The target was a MoaD/ThiS family protein from Micrococcales.

Target sequence: MDGTTTLTVRYFAAASASADCEQEVLTVPAAPTVGHVTAAVLAAHPGLEALLALCSVLADGRLLRDPDAPLDGATTVDVLPPFAGG

Starting nanobody, numbered sequentially along the chain: QVQLVESGGGSVQAGGSLRLSCAASGNTSSLIMMGWFRQGPGKEREGVASIITRDDTPYYTDSVKGRFTISQDNAKNTIYLQMNSLKPEDTAMYFCAGATGIVDFFYYNEDDFYWGRGTQVTVSS

Folding the sequences together gives this model.
Amino acid sequence: MDGTTTLTVRYFAAASASADCEQEVLTVPAAPTVGHVTAAVLAAHPGLEALLALCSVLADGRLLRDPDAPLDGATTVDVLPPFAGG
Amino acid sequence: QVQLVESGGGSVQAGGSLRLSCAASGNTSSLIMMGWFRQGPGKEREGVASIITRDDTPYYTDSVKGRFTISQDNAKNTIYLQMNSLKPEDTAMYFCAGATGIVDFFYYNEDDFYWGRGTQVTVSS
């Protein structure tokens, strides 16, 4: 009935620092959307909420903006905060 | 104020290999992503491979996975595309591209990129 799958989520730069990890495996619903992934990230790392809102999300290299966008079989999701000078 | 110069193109028989180089000059520290596009005869320009320069993270279009490898030498502000097991379908003008932010190489807006002049790759059967 309710299926789940796993994804590797990789955190870069400030997202890695805030999550205190570089990557992890998260459980999401089967046939996940971007919204399912961001919800799983937030559940694991509640302190990321403000930063995650500014991040680019790449699913196997596709830049996904719509929370309803499906991952279409992607197995790795990259969370990339904005690049700032510094 | 970024200039990109490709090299390494040429003619090769199917199954062969070529290595492309793209040297960046100018304000290269502003480049966040670099990569390769190609345009074959009668086709639209398409993204082939990209790399996030800070994190050394590569991405590839499906048709080249396992055959092409993108890499970089940050000391030389240069990226490379190693193309193995070449097929006639890989025949194209190959363009180096660079961006100052995170962009999608596979659903792209040309205005998001600095572009090189291109280098021709021809794969004969």

Every structure and effect on binding reported here came from computation rather than experiment.

## Mutant 1: D55Y

Benchmarked against the starting nanobody, D55Y ranked higher for predicted binding. The aspartate in CDR2 had touched only target F12, whereas tyrosine also reached A13 and L80. An aromatic ring probably suited this nonpolar patch better than a short, charged side chain. This mutant became the current lead.

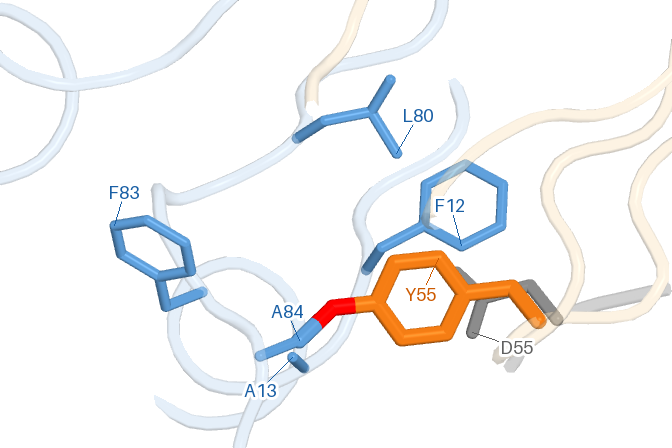
D55Y is shown near target F12, A13 and L80, with the old side chain gray, the new one orange and target residues blue. Here and below, any dashes link polar atoms that lie close in one sampled model; the text goes by what most predictions agree on, which may be fewer bonds.

## Mutant 2: R54A/F105I/F106Y

The computed effect of R54A/F105I/F106Y on binding was roughly neutral. In CDR3, I105 gained packing and a backbone hydrogen bond with target G61, while position 106 shifted from target G61 to R62. In CDR2, position 54 only grazed the target with either side chain. The substitutions were not kept.

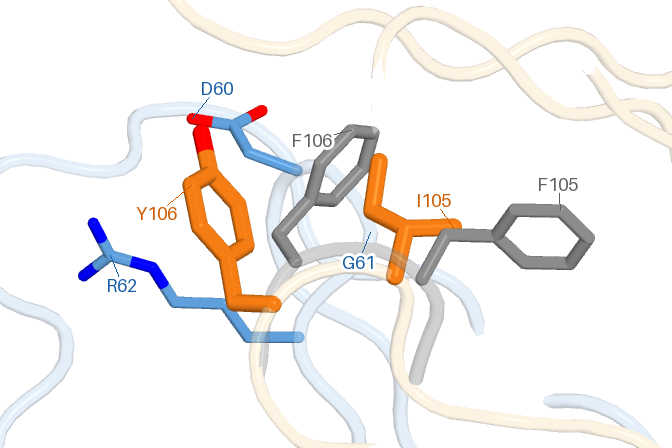
F105I and F106Y are shown with target D60, G61 and R62.

## Mutant 3: Y59G

Y59G sharply lowered the binder's predicted affinity. This CDR2 tyrosine had rested against target L58, D60, G61 and D78, forming a hydrogen bond to D78. With glycine, no reliable binding pose emerged, suggesting that the missing side chain had been an anchor.

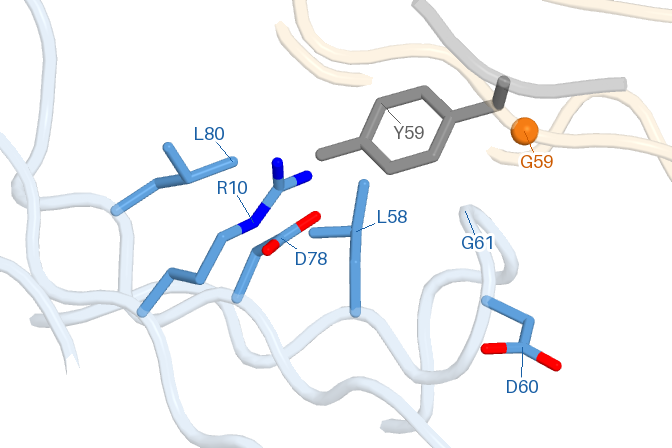
Y59G is shown with target L58, D60, G61 and D78.

## Mutant 4: Y59M

The binder bearing Y59M was predicted to hold the target far more weakly than the current lead, and it could not be placed with confidence. Methionine offered nonpolar bulk, but apparently could not replace the flat ring and its hydroxyl bond to target D78. Y59 stayed.

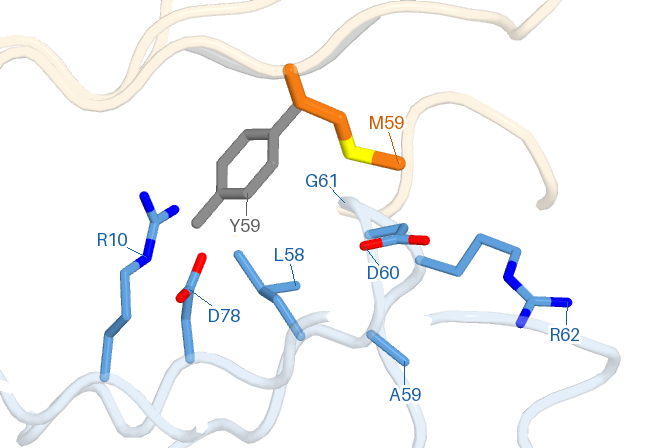
Y59M, laid onto the earlier design's pose, is shown with target L58, D60, G61 and D78.

## Mutant 5: I102L

Applied to the current lead, I102L was about neutral for modelled binding. The CDR3 isoleucine had contacted target S56, L58 and L80, while leucine contacted L80 and F83. One set of largely nonpolar contacts seemed to compensate for the other, and I102 was retained.

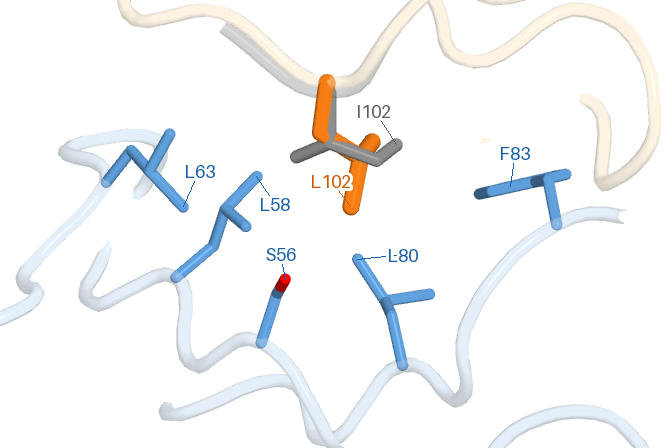
I102L is shown with target S56, L58, L80 and F83.

## Mutant 6: R54A/T57L/F106Y/Y107D

Compared with the current lead, R54A/T57L/F106Y/Y107D ranked higher for predicted binding. In CDR2, A54 settled against target F83, and L57 reached target D78 while keeping threonine's contact with F12. In CDR3, position 106 moved from target G61 to R62, and position 107 remained without a stable contact.

Unchanged binder residues also adjusted: I52 met target F83, F105 gained packing and a backbone hydrogen bond with target G61, and I102 lost target L80. This comparison alone could not divide the credit. All four substitutions were carried forward.

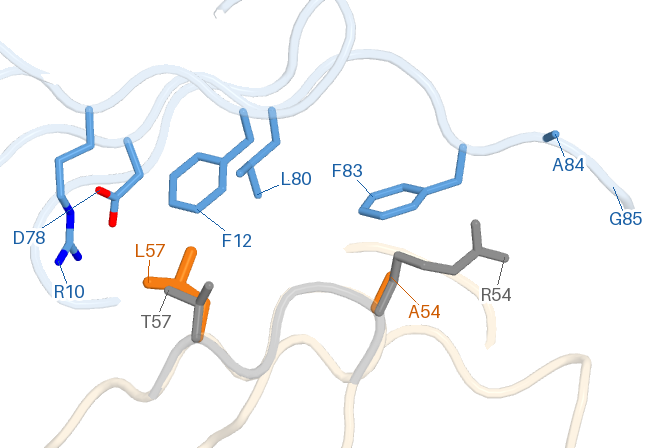
T57L and R54A are shown with target F12, D78 and F83.

## Mutant 7: L57W/V103Y/D104Y

The predicted effect of L57W/V103Y/D104Y on binding was severely detrimental. L57 had contacted target F12 and D78, V103 had brushed target G61, and D104 had lain against target R62 and L63, hydrogen bonding to the L63 backbone. Three larger aromatic residues may have crowded the interface, but without a dependable pose the cause remained uncertain. None was kept.

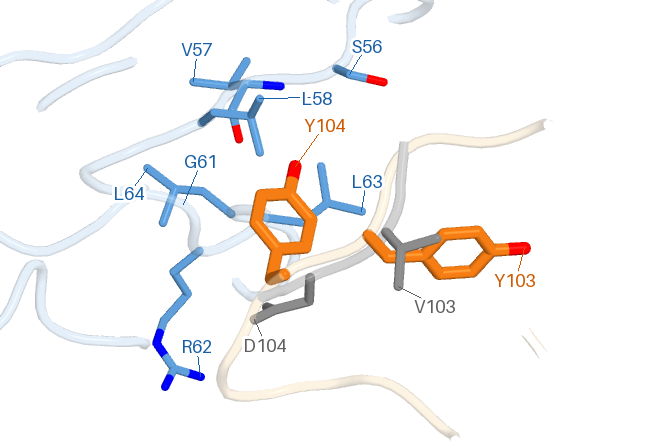
V103Y and D104Y, laid onto the earlier design's pose, are shown with target G61, R62 and L63.

## Mutant 8: L57T

The reversion L57T lowered predicted affinity. Threonine kept target F12 but lost D78. Binder I52 and A54 also left target F83, and F105 lost its backbone hydrogen bond, although I102 regained target L80. This reversal isolated a contribution from leucine in mutant 6, plausibly through its longer nonpolar reach. L57 stayed.

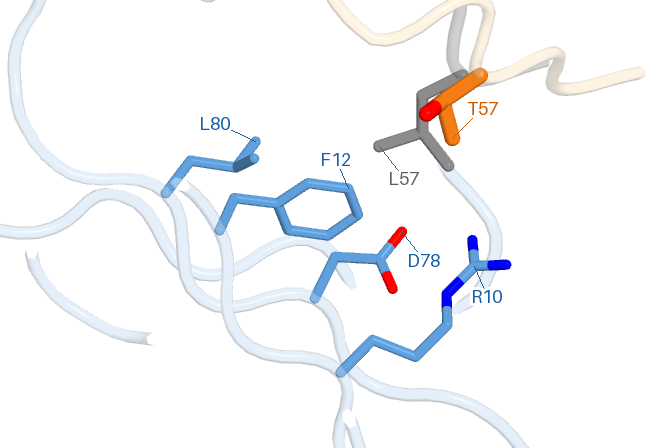
L57T is shown with target F12, D78 and L80.

## Mutant 9: D104Q

The binder carrying D104Q was expected to bind less well than the current lead. Glutamine preserved the hydrogen bond to the target L63 backbone but lost packing against R62 and L63, and neighboring binder F105 disengaged from target G61. The shorter aspartate, which was retained, may have fitted better while placing a negative charge near target R62.

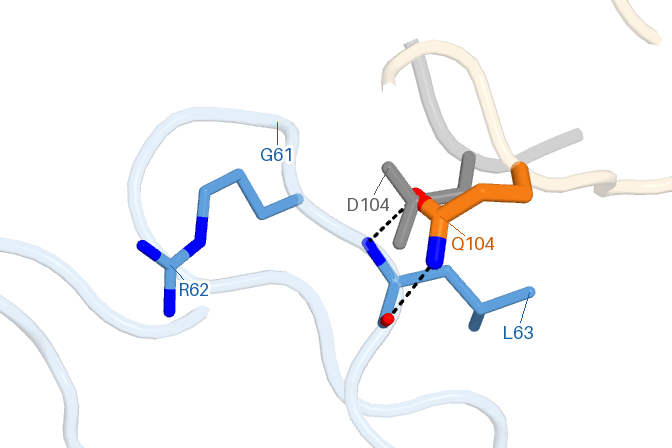
D104Q is shown with target G61, R62 and L63.

## Mutant 10: L57I/Y59R/I102L/F105Q

Introduced into the current lead, L57I/Y59R/I102L/F105Q strongly disfavored modelled binding. All four positions had touched the target, and the mutant gave no trustworthy pose. Losing Y59 was a likely cause given mutants 3 and 4, but its effect was not isolated. The set was discarded.

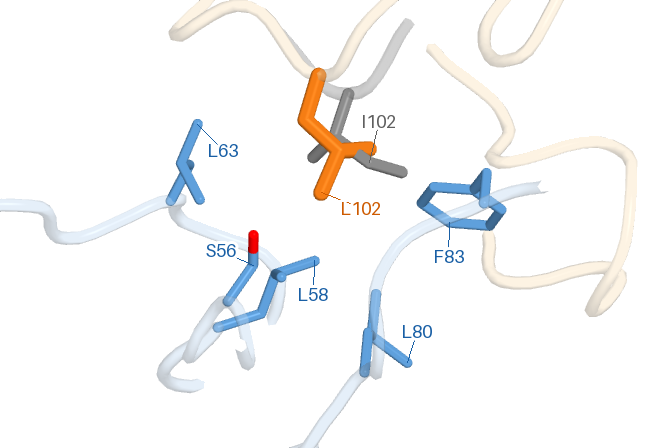
I102L is shown with target S56, L58, L80 and F83.

## Mutant 11: Y55F/Y59H/I102L/D104L

Benchmarked against the current lead, Y55F/Y59H/I102L/D104L ranked far lower for predicted binding. No convincing complex emerged. The substitutions replaced the side chains that had hydrogen bonded to target D78 and the L63 backbone, which could explain the loss, though none could be blamed individually. The current lead stood.

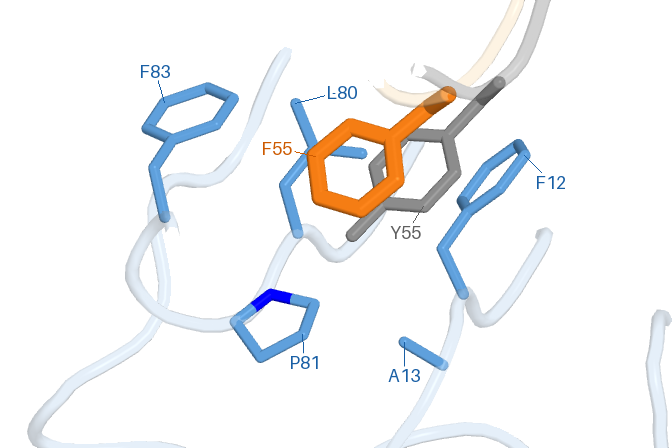
Y55F is shown with target F12, A13, L80 and F83.

## Mutant 12: Y59F

The effect of Y59F on computed binding was detrimental. Phenylalanine still lay against target L58, D60 and G61, but lost both packing and the hydrogen bond with D78. Binder F105 also lost its hold on target G61. The penalty was milder than those seen earlier with glycine or methionine, suggesting that both ring and hydroxyl contributed. Tyrosine was kept.

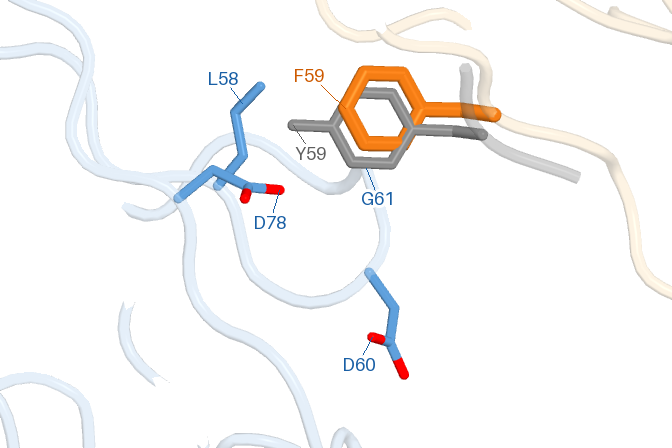
Y59F is shown with target L58, D60, G61 and D78.

## Mutant 13: T53I/P58T/F105I

Together, T53I/P58T/F105I raised predicted affinity. CDR2 positions 53 and 58 made no persistent target contact before or after, and I105 only grazed target G61, where phenylalanine had packed and formed a backbone hydrogen bond. The contacts therefore did not explain the gain. All three substitutions entered the current lead.

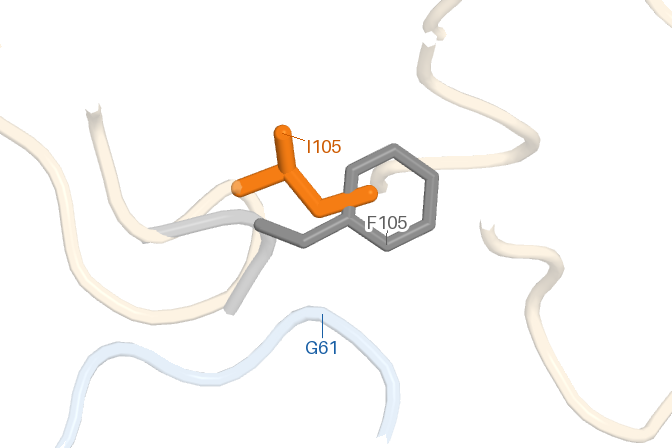
F105I is shown with target G61.

## Mutant 14: Y55D/L57I/N109R

The binder bearing Y55D/L57I/N109R was predicted to grip the target less well than the current lead. D55 kept target F12 but gave up A13, L80 and F83, while I57 kept target F12 and L80 but lost D78. CDR3 position 109 had no lasting contact either way. Reduced CDR2 packing was the likeliest explanation, consistent with mutants 1 and 8, and the set was dropped.

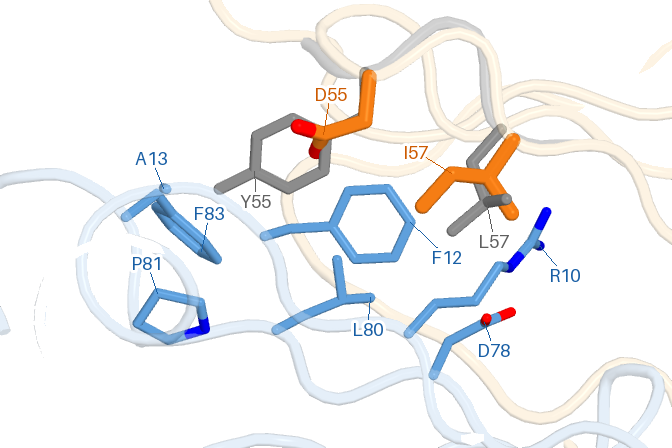
Y55D and L57I are shown with target F12, A13, D78, L80 and F83.

## Mutant 15: I53T/Y55D/L57T/Y106F

Applied to the current lead, I53T/Y55D/L57T/Y106F strongly disfavored predicted binding and left the pose unresolved. Y55 and L57 had covered the patch around target F12 and L80, Y106 had touched target G61, and I53 had made no stable contact. Losing the preferred residues at both 55 and 57 probably mattered, though the four reversions could not be separated. None was adopted.

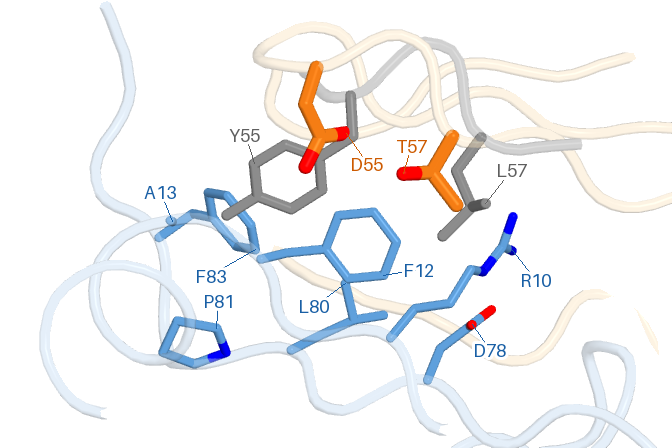
Y55D and L57T are shown with target F12, D78, L80 and F83.

## Mutant 16: I102R

Set against the current lead, I102R ranked far lower for predicted binding. Arginine formed hydrogen bonds to target S56 and the backbone of L80 and P81, and leaned on L80, but lost isoleucine's packing against S56, L58 and F83. The new bonds probably could not repay the cost of placing a charge on this largely nonpolar surface, where leucine had been tolerated. I102 stayed.

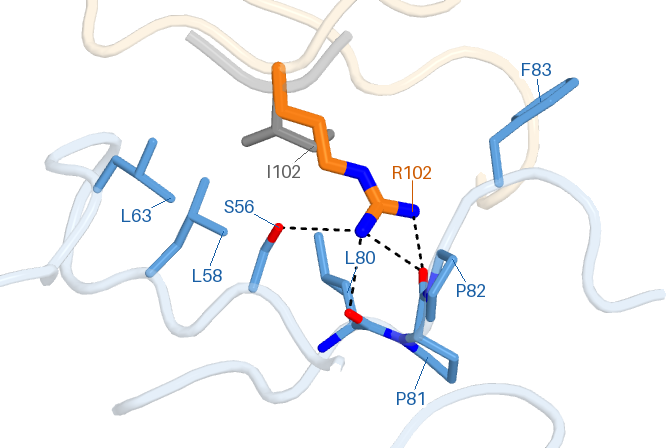
I102R is shown with target S56, L58, L80, P81 and F83.

## The final design

The best design was mutant 13, which carried T53I/R54A/D55Y/T57L/P58T/F105I/F106Y/Y107D. It ranked far above the starting nanobody for predicted binding, and its interface was modelled with moderate confidence.

Final sequence: QVQLVESGGGSVQAGGSLRLSCAASGNTSSLIMMGWFRQGPGKEREGVASIIIAYDLTYYTDSVKGRFTISQDNAKNTIYLQMNSLKPEDTAMYFCAGATGIVDIYDYNEDDFYWGRGTQVTVSS

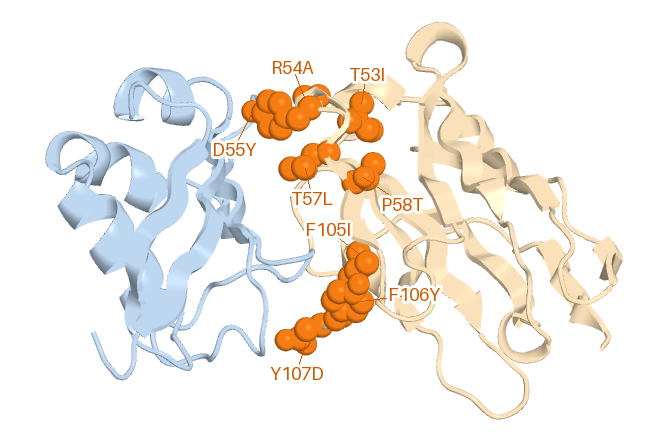
The final complex is shown with the target pale blue, the binder pale orange and side chains that differ from the start as orange spheres.

The predictions favored a binder anchored by CDR2. Tyrosine was preferred at 59, with its ring against target L58, D60 and G61 and a hydrogen bond to D78. Tyrosine at 55 and leucine at 57 covered the nonpolar patch around target F12 and L80. In CDR3, the models favored isoleucine or leucine at 102, near target F83, and aspartate at 104, beside target R62 and L63. Binder I32, I52 and A54 also met target F83, and framework K65 formed a salt bridge with target D60, but these contributions were not tested individually.

The substitutions to avoid, according to the predictions, were replacements of Y59, aspartate at 55, threonine at 57, glutamine at 104 and arginine at 102, even though that arginine offered extra hydrogen bonds.